The target is the Transposase IS110-like N-terminal domain-containing protein from Bacillota.

Target sequence: MIYAGIDVAKDKHDCFITNSDGEVLFKAFTIQNNRDGFDDLFQKISSVTEDLAKVKVGLEATGHYSYNLLGYLVDKGLTTYVINPLHTNLYRKSLSLRKTKTDKVDARTIASMIMSDVNLKS

Starting nanobody, numbered sequentially along its chain: EVQLVESGGGVVQPGGSLRLSCAASGFTLSGVPMYWYRQAAGIERELIASIYSGLLSAYVDSVKGRFTISRDNSENTMYLQMNSLRAEDTGLYYCAALIVTISGYLGKFNLYWGQGTLVTVSS

Predicted structure:
């Protein structure tokens, strides 16, 4: 299984791609929030598998900046999930026993959340 | 049943205007991200405009300032006002809706499409 995490922003998105063994296939990289950036992400995904059914894409529930990317990914046939913000907060706390003041969830954390949620069923 | 039906396509001269409609049934379009895509002959369809809750919308650079996406929640219909049309705007225009299916703590995205309406810009 291939897991892609996406940290959505206004003008660009940070992406992270790993496999089910925890091997990093692409370290955090940035794409523009436009067709060229979306094509770049799709090329990277396609370079690590010929079977798109092996790919799970996840992002945290965010505002409207993600909607064009989401439409693109689903149109390409990629299984794409939004993670409930309440669950994201609980997952972050479960990774750390120390209290932290940062609420930031990055693309690596999002990929880890999708990967840790084994047996995602459609 | 989710259904999207486009209308309003036709033949216009360069510099002309058209208004496309996308009538939705089987869901309430308020609060649902919706899109206009276009497909020129021999190329992959491309996103050109999007709209979601409120008046927030986005456009690709090639149509910005010429096209306006909008919706009327009371008629459950989305529109695309196309002004200053150019030959490169010729193509099939599709509306689409991004609908989330909730399963526990995850939401899975599904994309629903209309059949398309043809726009031809020729002199």
């Amino acid at each position: 299984m291939i897991y892609a995490g996406i940290d959505v922003a206004k003008d660009k998105h940070d992406c992270f791609i790993t496999n089910s063994d925890g091997e990093v296939l692409f370290k955090a990289f940035t794409i523009q929030n436009n067709r060229d950036g979306f094509d770049d992400l799709f090329q990277k995904i396609s370079s690590v598998t010929e079977d798109l059914a092996k790919v799970k894409v996840g992002l945290e529930a965010t505002g409207h900046y993600s909607y064009n990317l989401l439409g693109y990914l689903v149109d390409k046939g990629l299984t794409t999930y939004v993670i409930n913000p309440l669950h994201t907060n609980l997952y972050r706390k479960s990774l750390s026993l120390r209290k932290t003041k940062t609420d930031k969830v990055d693309a690596r954390t999002i990929a880890s959340m999708i990967m840790s949620d084994v047996n995602l069923k459609s | 049943e989710v259904q999207l039906v486009e209308s309003g396509g036709g033949v216009v001269q360069p510099g002309g205007s058209l208004r496309l409609s996308c009538a939705a049934s089987g869901f309430t379009l308020s609060g649902v991200p919706m899109y206009w895509y276009r497909q020129a002959a021999g190329i992959e369809r491309e996103l050109i405009a999007s709209i979601y809750s409120g008046l927030l919308s986005a456009y690709v650079d090639s149509v910005k300032g010429r096209f306006t996406i909008s919706r009327d929640n009371s008629e459950n219909t989305m529109y695309l006002q196309m002004n200053s049309l150019r030959a490169e705007d010729t193509g099939l225009y599709y509306c689409a809706a991004l609908i989330v299916t909730i399963s526990g703590y995850l939401g899975k995205f599904n994309l629903y499409w209309g059949q398309g309406t043809l726009v031809t810009v020729s002199s």

All the structures and outcomes here are computed predictions, and none has been tested by experiment.

We begin with Tyr35Leu, in the binder's CDR1, which is predicted to be deleterious. The tyrosine rests against the target's Tyr67 and hydrogen bonds to its backbone. With leucine, the nanobody cannot be placed reliably on the target. Leucine has neither the ring nor the hydroxyl, and either loss could matter. The starting design remains the incumbent, the best so far, against which we compare each new design.

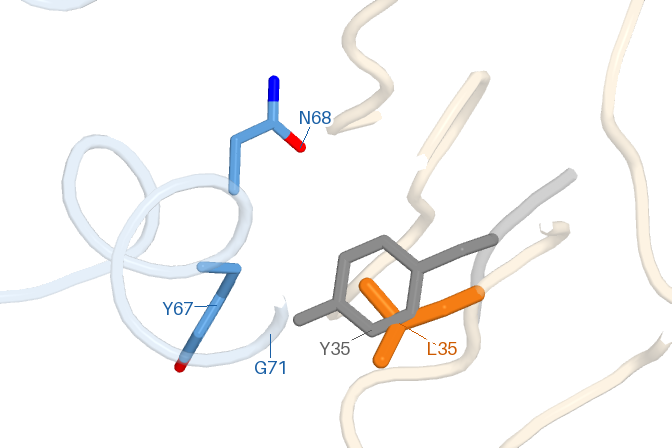
Tyr35Leu beside the target's Tyr67, Asn68 and Gly71, with the old side chain in gray, the new one in orange and target residues in blue. Here and below, any dashes link polar atoms that lie close in one sampled model; only those that persist from model to model count as bonds in the text.

Next is Tyr105Arg, in CDR3, and the prediction is again deleterious. Tyr105 makes a backbone hydrogen bond with the target's Asn84, while its side chain lies against His87 and Asp117 and hydrogen bonds to the aspartate. Arginine looks like a reasonable partner for that acid, but this design yields no trustworthy complex, so the contacts leave the result unexplained.

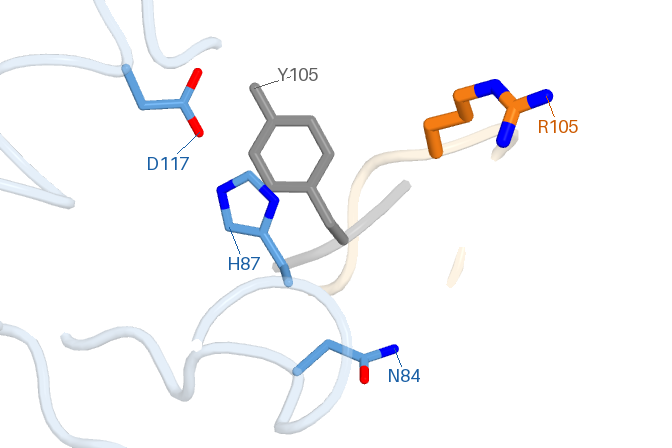
Tyr105Arg, laid onto the incumbent's pose, with the target's Asn84, His87 and Asp117.

In CDR2, Ser50Ile is predicted to be deleterious. The serine hydrogen bonds to the target's Asn68. Where isoleucine would sit is uncertain, but its side chain cannot make that bond, and its branched bulk may fit poorly beside a polar amide.

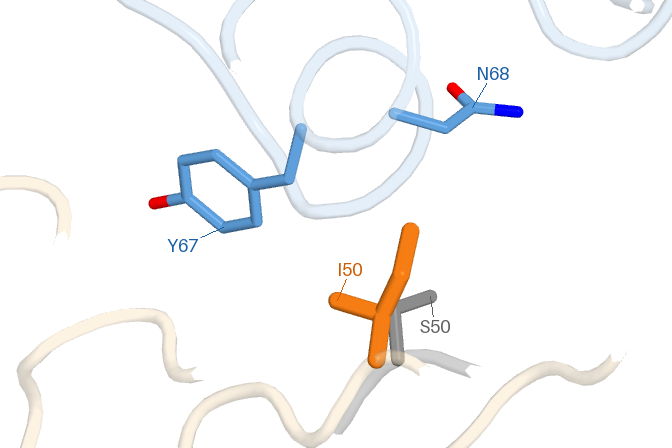
Ser50Ile next to the target's Tyr67 and Asn68.

Back in CDR1, Tyr35Trp comes out as deleterious in the prediction. No dependable arrangement emerges to show whether tryptophan keeps the tyrosine's contact with the target's Tyr67. Since both a smaller aliphatic residue and a larger aromatic one fare worse, the position probably depends on tyrosine's particular shape, its hydroxyl, or both.

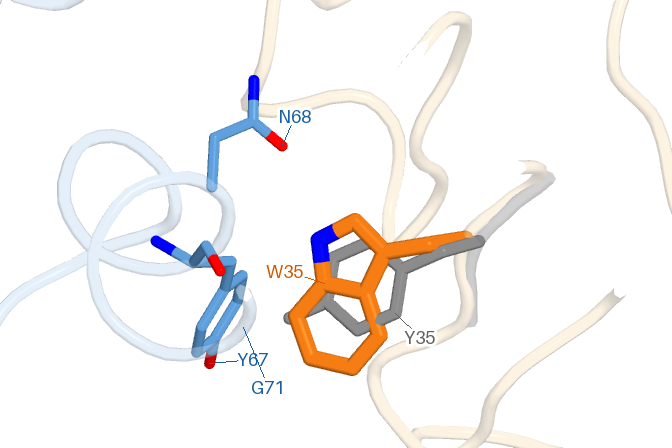
Tyr35Trp, superimposed on the incumbent's pose, near the target's Tyr67, Asn68 and Gly71.

Now take two edits together, Pro33Asn in CDR1 and Ala58Arg in CDR2. The pair is predicted to be deleterious. In the incumbent, the proline leans on the target's Tyr67 and the alanine only grazes Asn68. Both replacements are more polar, but their contacts cannot be read with confidence, and we cannot assign the loss to either one.

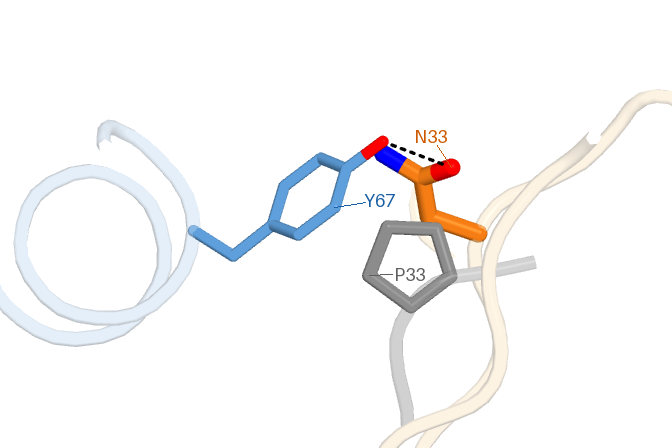
Pro33Asn beside the target's Tyr67.

For Leu106Arg, in CDR3, the predicted effect is deleterious. The leucine nestles against the target's Tyr81, Ile83 and Asp117, whereas the arginine design has no reliable placement. A charged group is probably a poor match for the aromatic and aliphatic surface here, even with an aspartate nearby.

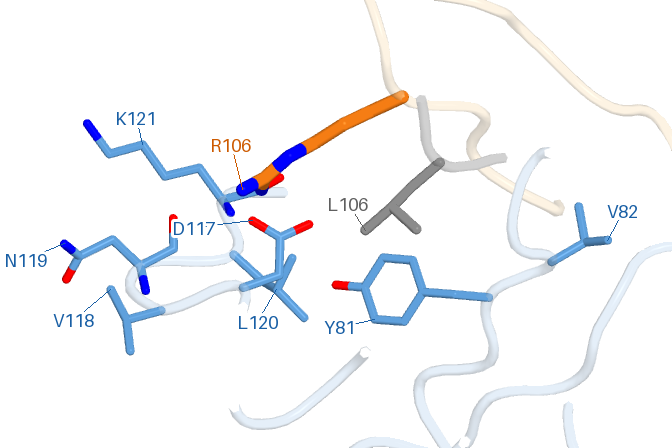
Leu106Arg, laid onto the incumbent's pose, among target residues including Tyr81, Val82, Asp117 and Val118.

At the same position, Leu106Phe is predicted to be neutral. Phenylalanine keeps the leucine's partners and also reaches the target's Ile114, while the binder's Tyr105 loses its hydrogen bond to Asp117. The site seems to accept a larger hydrophobic residue, with the gain and loss perhaps cancelling. The incumbent keeps its leucine.

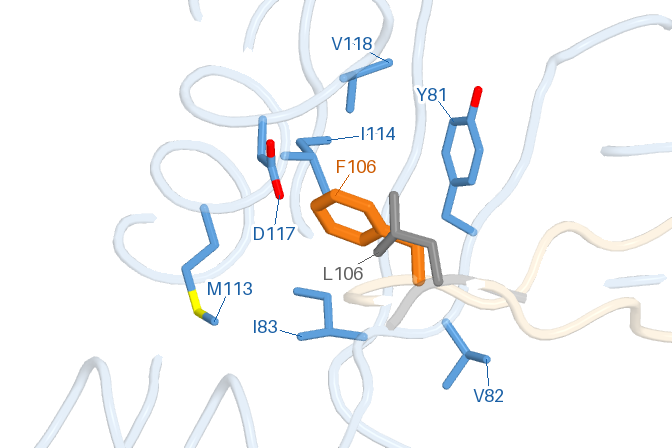
Leu106Phe among target residues including Tyr81, Ile83, Ile114 and Asp117.

The next design carries Pro33Arg, in CDR1, and is predicted to be deleterious. Proline's ring lies against the target's Tyr67; with arginine, the complex is too uncertain to interpret. A compact, rigid residue may suit that aromatic neighbour and help shape the loop, which would also fit the earlier design containing asparagine here.

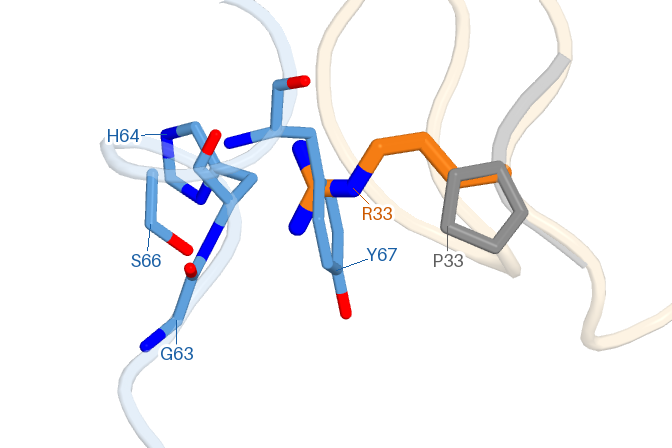
Pro33Arg, overlaid on the incumbent's pose, with the target's Gly63, His64, Ser66 and Tyr67.

Phe109Ile, in CDR3, also has a deleterious predicted effect. The phenylalanine sits among the target's Leu70, Thr80, Tyr81 and Val82, and its backbone hydrogen bonds to that of Thr80. The isoleucine design finds no convincing fit. Hydrophobic character alone seems insufficient, perhaps because a short, branched side chain cannot cover the same surface as a ring.

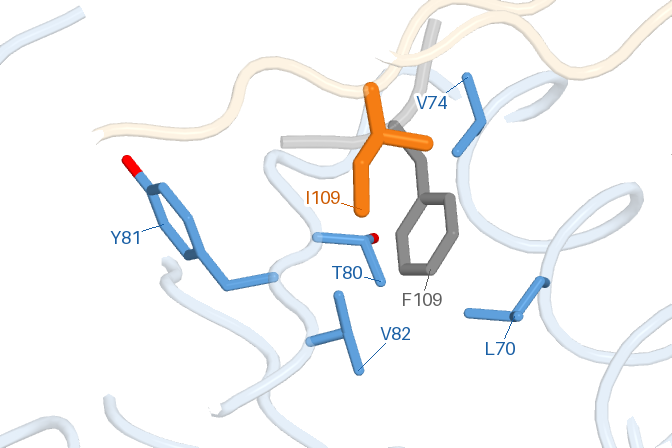
Phe109Ile, laid onto the incumbent's pose, with the target's Leu70, Val74, Thr80, Tyr81 and Val82.

Returning to CDR2, Ala58Phe is predicted to be beneficial. Where alanine scarcely reaches the target's Asn68, phenylalanine lies against it. A flat ring can cover the face of an amide, and it plausibly fills space that the methyl group leaves empty. This design becomes the incumbent, and Phe58 is carried forward.

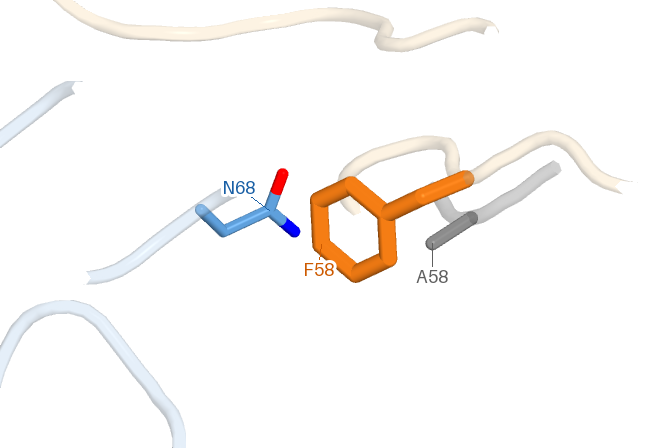
Ala58Phe beside the target's Asn68.

On that background come Leu56Ser in CDR2 and Tyr105Arg in CDR3, which together are predicted to be beneficial. Serine gives up most of the leucine's contact with the target's His64. In the incumbent, Tyr105 now holds only its backbone hydrogen bond to the target's Asn84. Arginine preserves that bond, meets His87 and Asp117, and forms a salt bridge with the aspartate. Elsewhere, the binder's Phe109 picks up contact with the target's Thr62.

The salt bridge is a tempting explanation, but remember that Tyr105Arg alone is predicted to be deleterious in the starting design. Its effect may depend on Phe58 or Ser56, or the serine may contribute in its own right, so the credit belongs to the pair. Both edits join the incumbent.

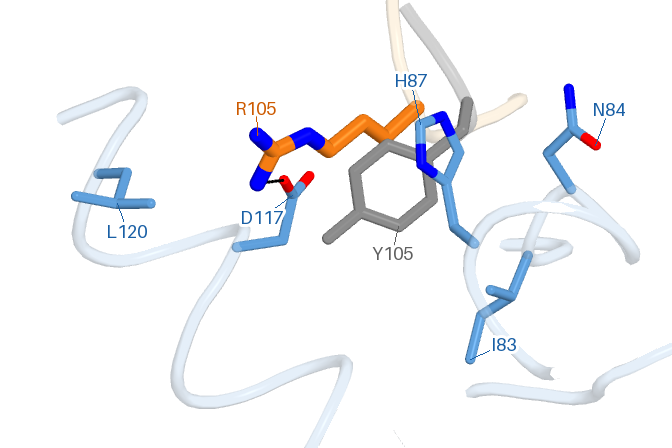
Tyr105Arg with the target's Ile83, Asn84, His87, Asp117 and Leu120.

Then we have neighbouring edits in CDR3, Lys108Ile and Phe109Ile. This combination is predicted to be strongly deleterious. Ile108 touches the target's Tyr81, as the lysine does. Ile109 retains the target's Leu70 and Val82 and the backbone bond to Thr80, but loses the phenylalanine's close fit against Thr62, Thr80 and Tyr81. The nanobody shifts, and its Ser103 loses a backbone hydrogen bond to the target's Lys121. Removing the ring is a likely contributor, given the earlier result for Phe109Ile alone, though this design cannot separate the edits. Neither is kept.

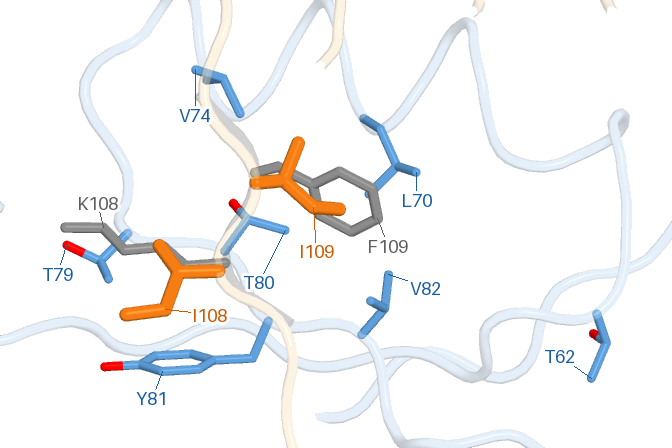
Lys108Ile and Phe109Ile among target residues including Thr62, Leu70, Thr79, Thr80, Tyr81 and Val82.

Earlier in the same loop, Ile102Tyr is predicted to be beneficial. The isoleucine has no consistent contact with the target, whereas tyrosine settles against its Val82, Asn84 and Pro85. The binder's Gly104 also gains a backbone hydrogen bond to Asn84, although its Tyr52 loses a hydrogen bond to the target's Asn68. Aromatic rings often sit well against proline, and this one probably extends the interface and steadies the loop. Tyr102 goes forward in the new incumbent.

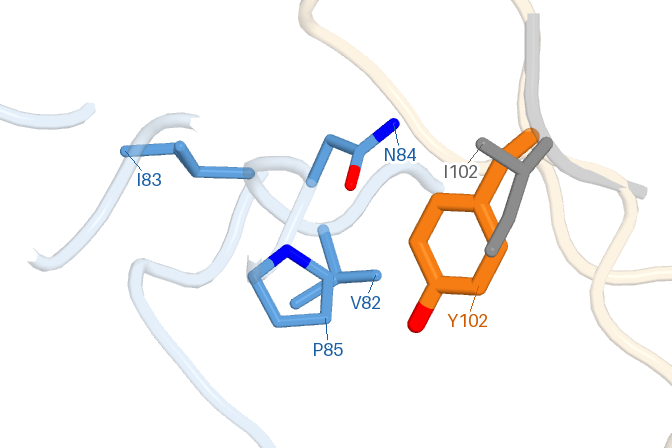
Ile102Tyr alongside the target's Val82, Ile83, Asn84 and Pro85.

With Leu106Asp, again in CDR3, the prediction is strongly deleterious. The leucine's snug contact with the target's Tyr81, Ile83 and Asp117 gives way to a faint brush with Val82, Ile83 and Asn84. The binder's Tyr102 loses its new contacts too. A short carboxylate is costly to bury and may be repelled by Asp117, disturbing the surrounding loop. Residues of either charge fare worse here while phenylalanine is tolerated, which points to a hydrophobic site. Leucine stays.

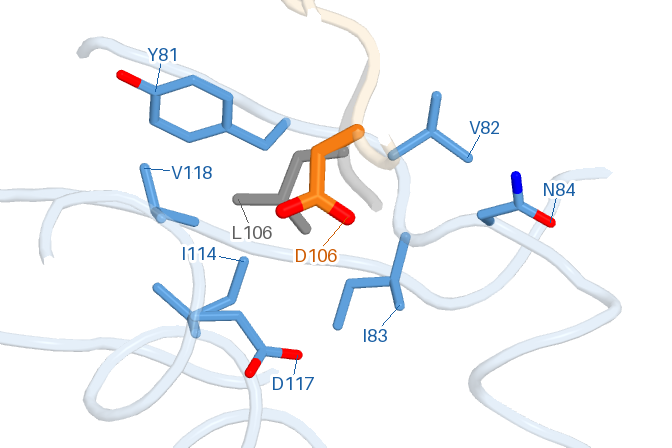
Leu106Asp among target residues including Tyr81, Val82, Ile83, Asn84 and Asp117.

In CDR2, Ser56Thr is predicted to be neutral. Threonine, with its extra methyl group, rests against the target's His64, which serine only skims. That contact appears to count for little, consistent with leucine being dispensable here in the earlier pair. The incumbent keeps its serine.

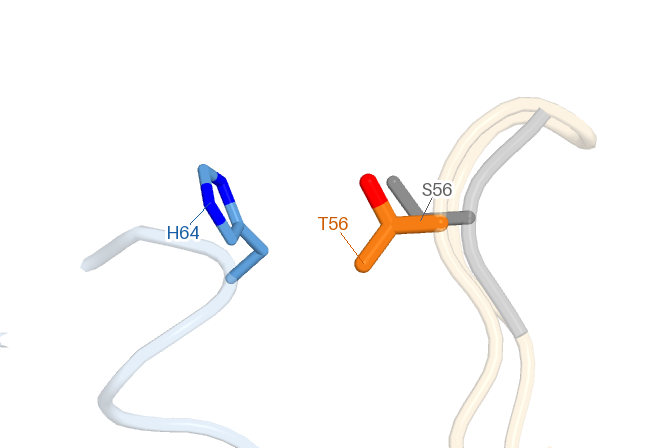
Ser56Thr next to the target's His64.

The best design overall therefore carries Leu56Ser, Ala58Phe, Ile102Tyr and Tyr105Arg. It is predicted to be far better than the starting design, and its interface is modelled with moderate confidence.

Its sequence is: EVQLVESGGGVVQPGGSLRLSCAASGFTLSGVPMYWYRQAAGIERELIASIYSGLSSFYVDSVKGRFTISRDNSENTMYLQMNSLRAEDTGLYYCAALIVTYSGRLGKFNLYWGQGTLVTVSS

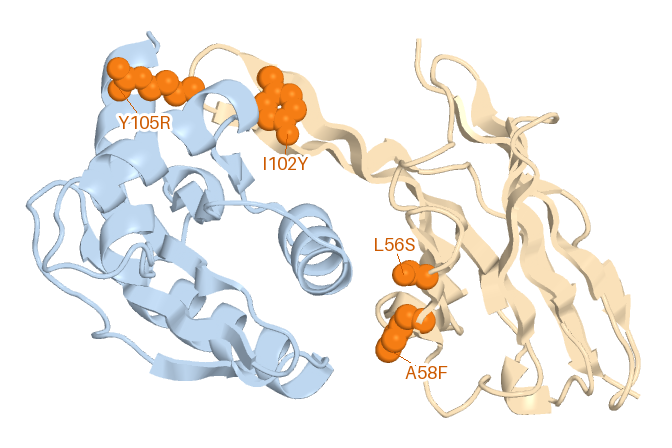
The whole final complex, with the target in pale blue, the binder in pale orange and the side chains that differ from the start as orange spheres.

So what does this target want from a binder? The predictions favor a CDR3 that runs along the target's strand, with backbone hydrogen bonds from binder positions 105, 107 and 109 to the target's Asn84, Val82 and Thr80. On that backbone they favor phenylalanine at 109, a hydrophobic leucine or phenylalanine at 106, and tyrosine at 102 reaching the target's Pro85. Arginine at 105 can pair with the target's Asp117, but is supported only in the company of Ser56 and Phe58.

Against the target's helical Tyr67 and Asn68, the predictions favor a compact proline at binder position 33, tyrosine at 35, a small hydrogen-bonding serine at 50 and an aromatic ring at 58. Position 56 takes serine or threonine about equally well. The binder's framework adds salt bridges from Glu44 and Arg45 to the target's Lys76 and Asp75, though no edit tests their importance.

The predictions weigh against a charge at 106, isoleucine at 50 or 109, arginine at 33, and leucine or tryptophan at 35. Broadly, they favor preserving the close-fitting hydrophobic and hydrogen-bonding residues, and adding aromatic rings at 58 and 102, where smaller side chains fall short of the target.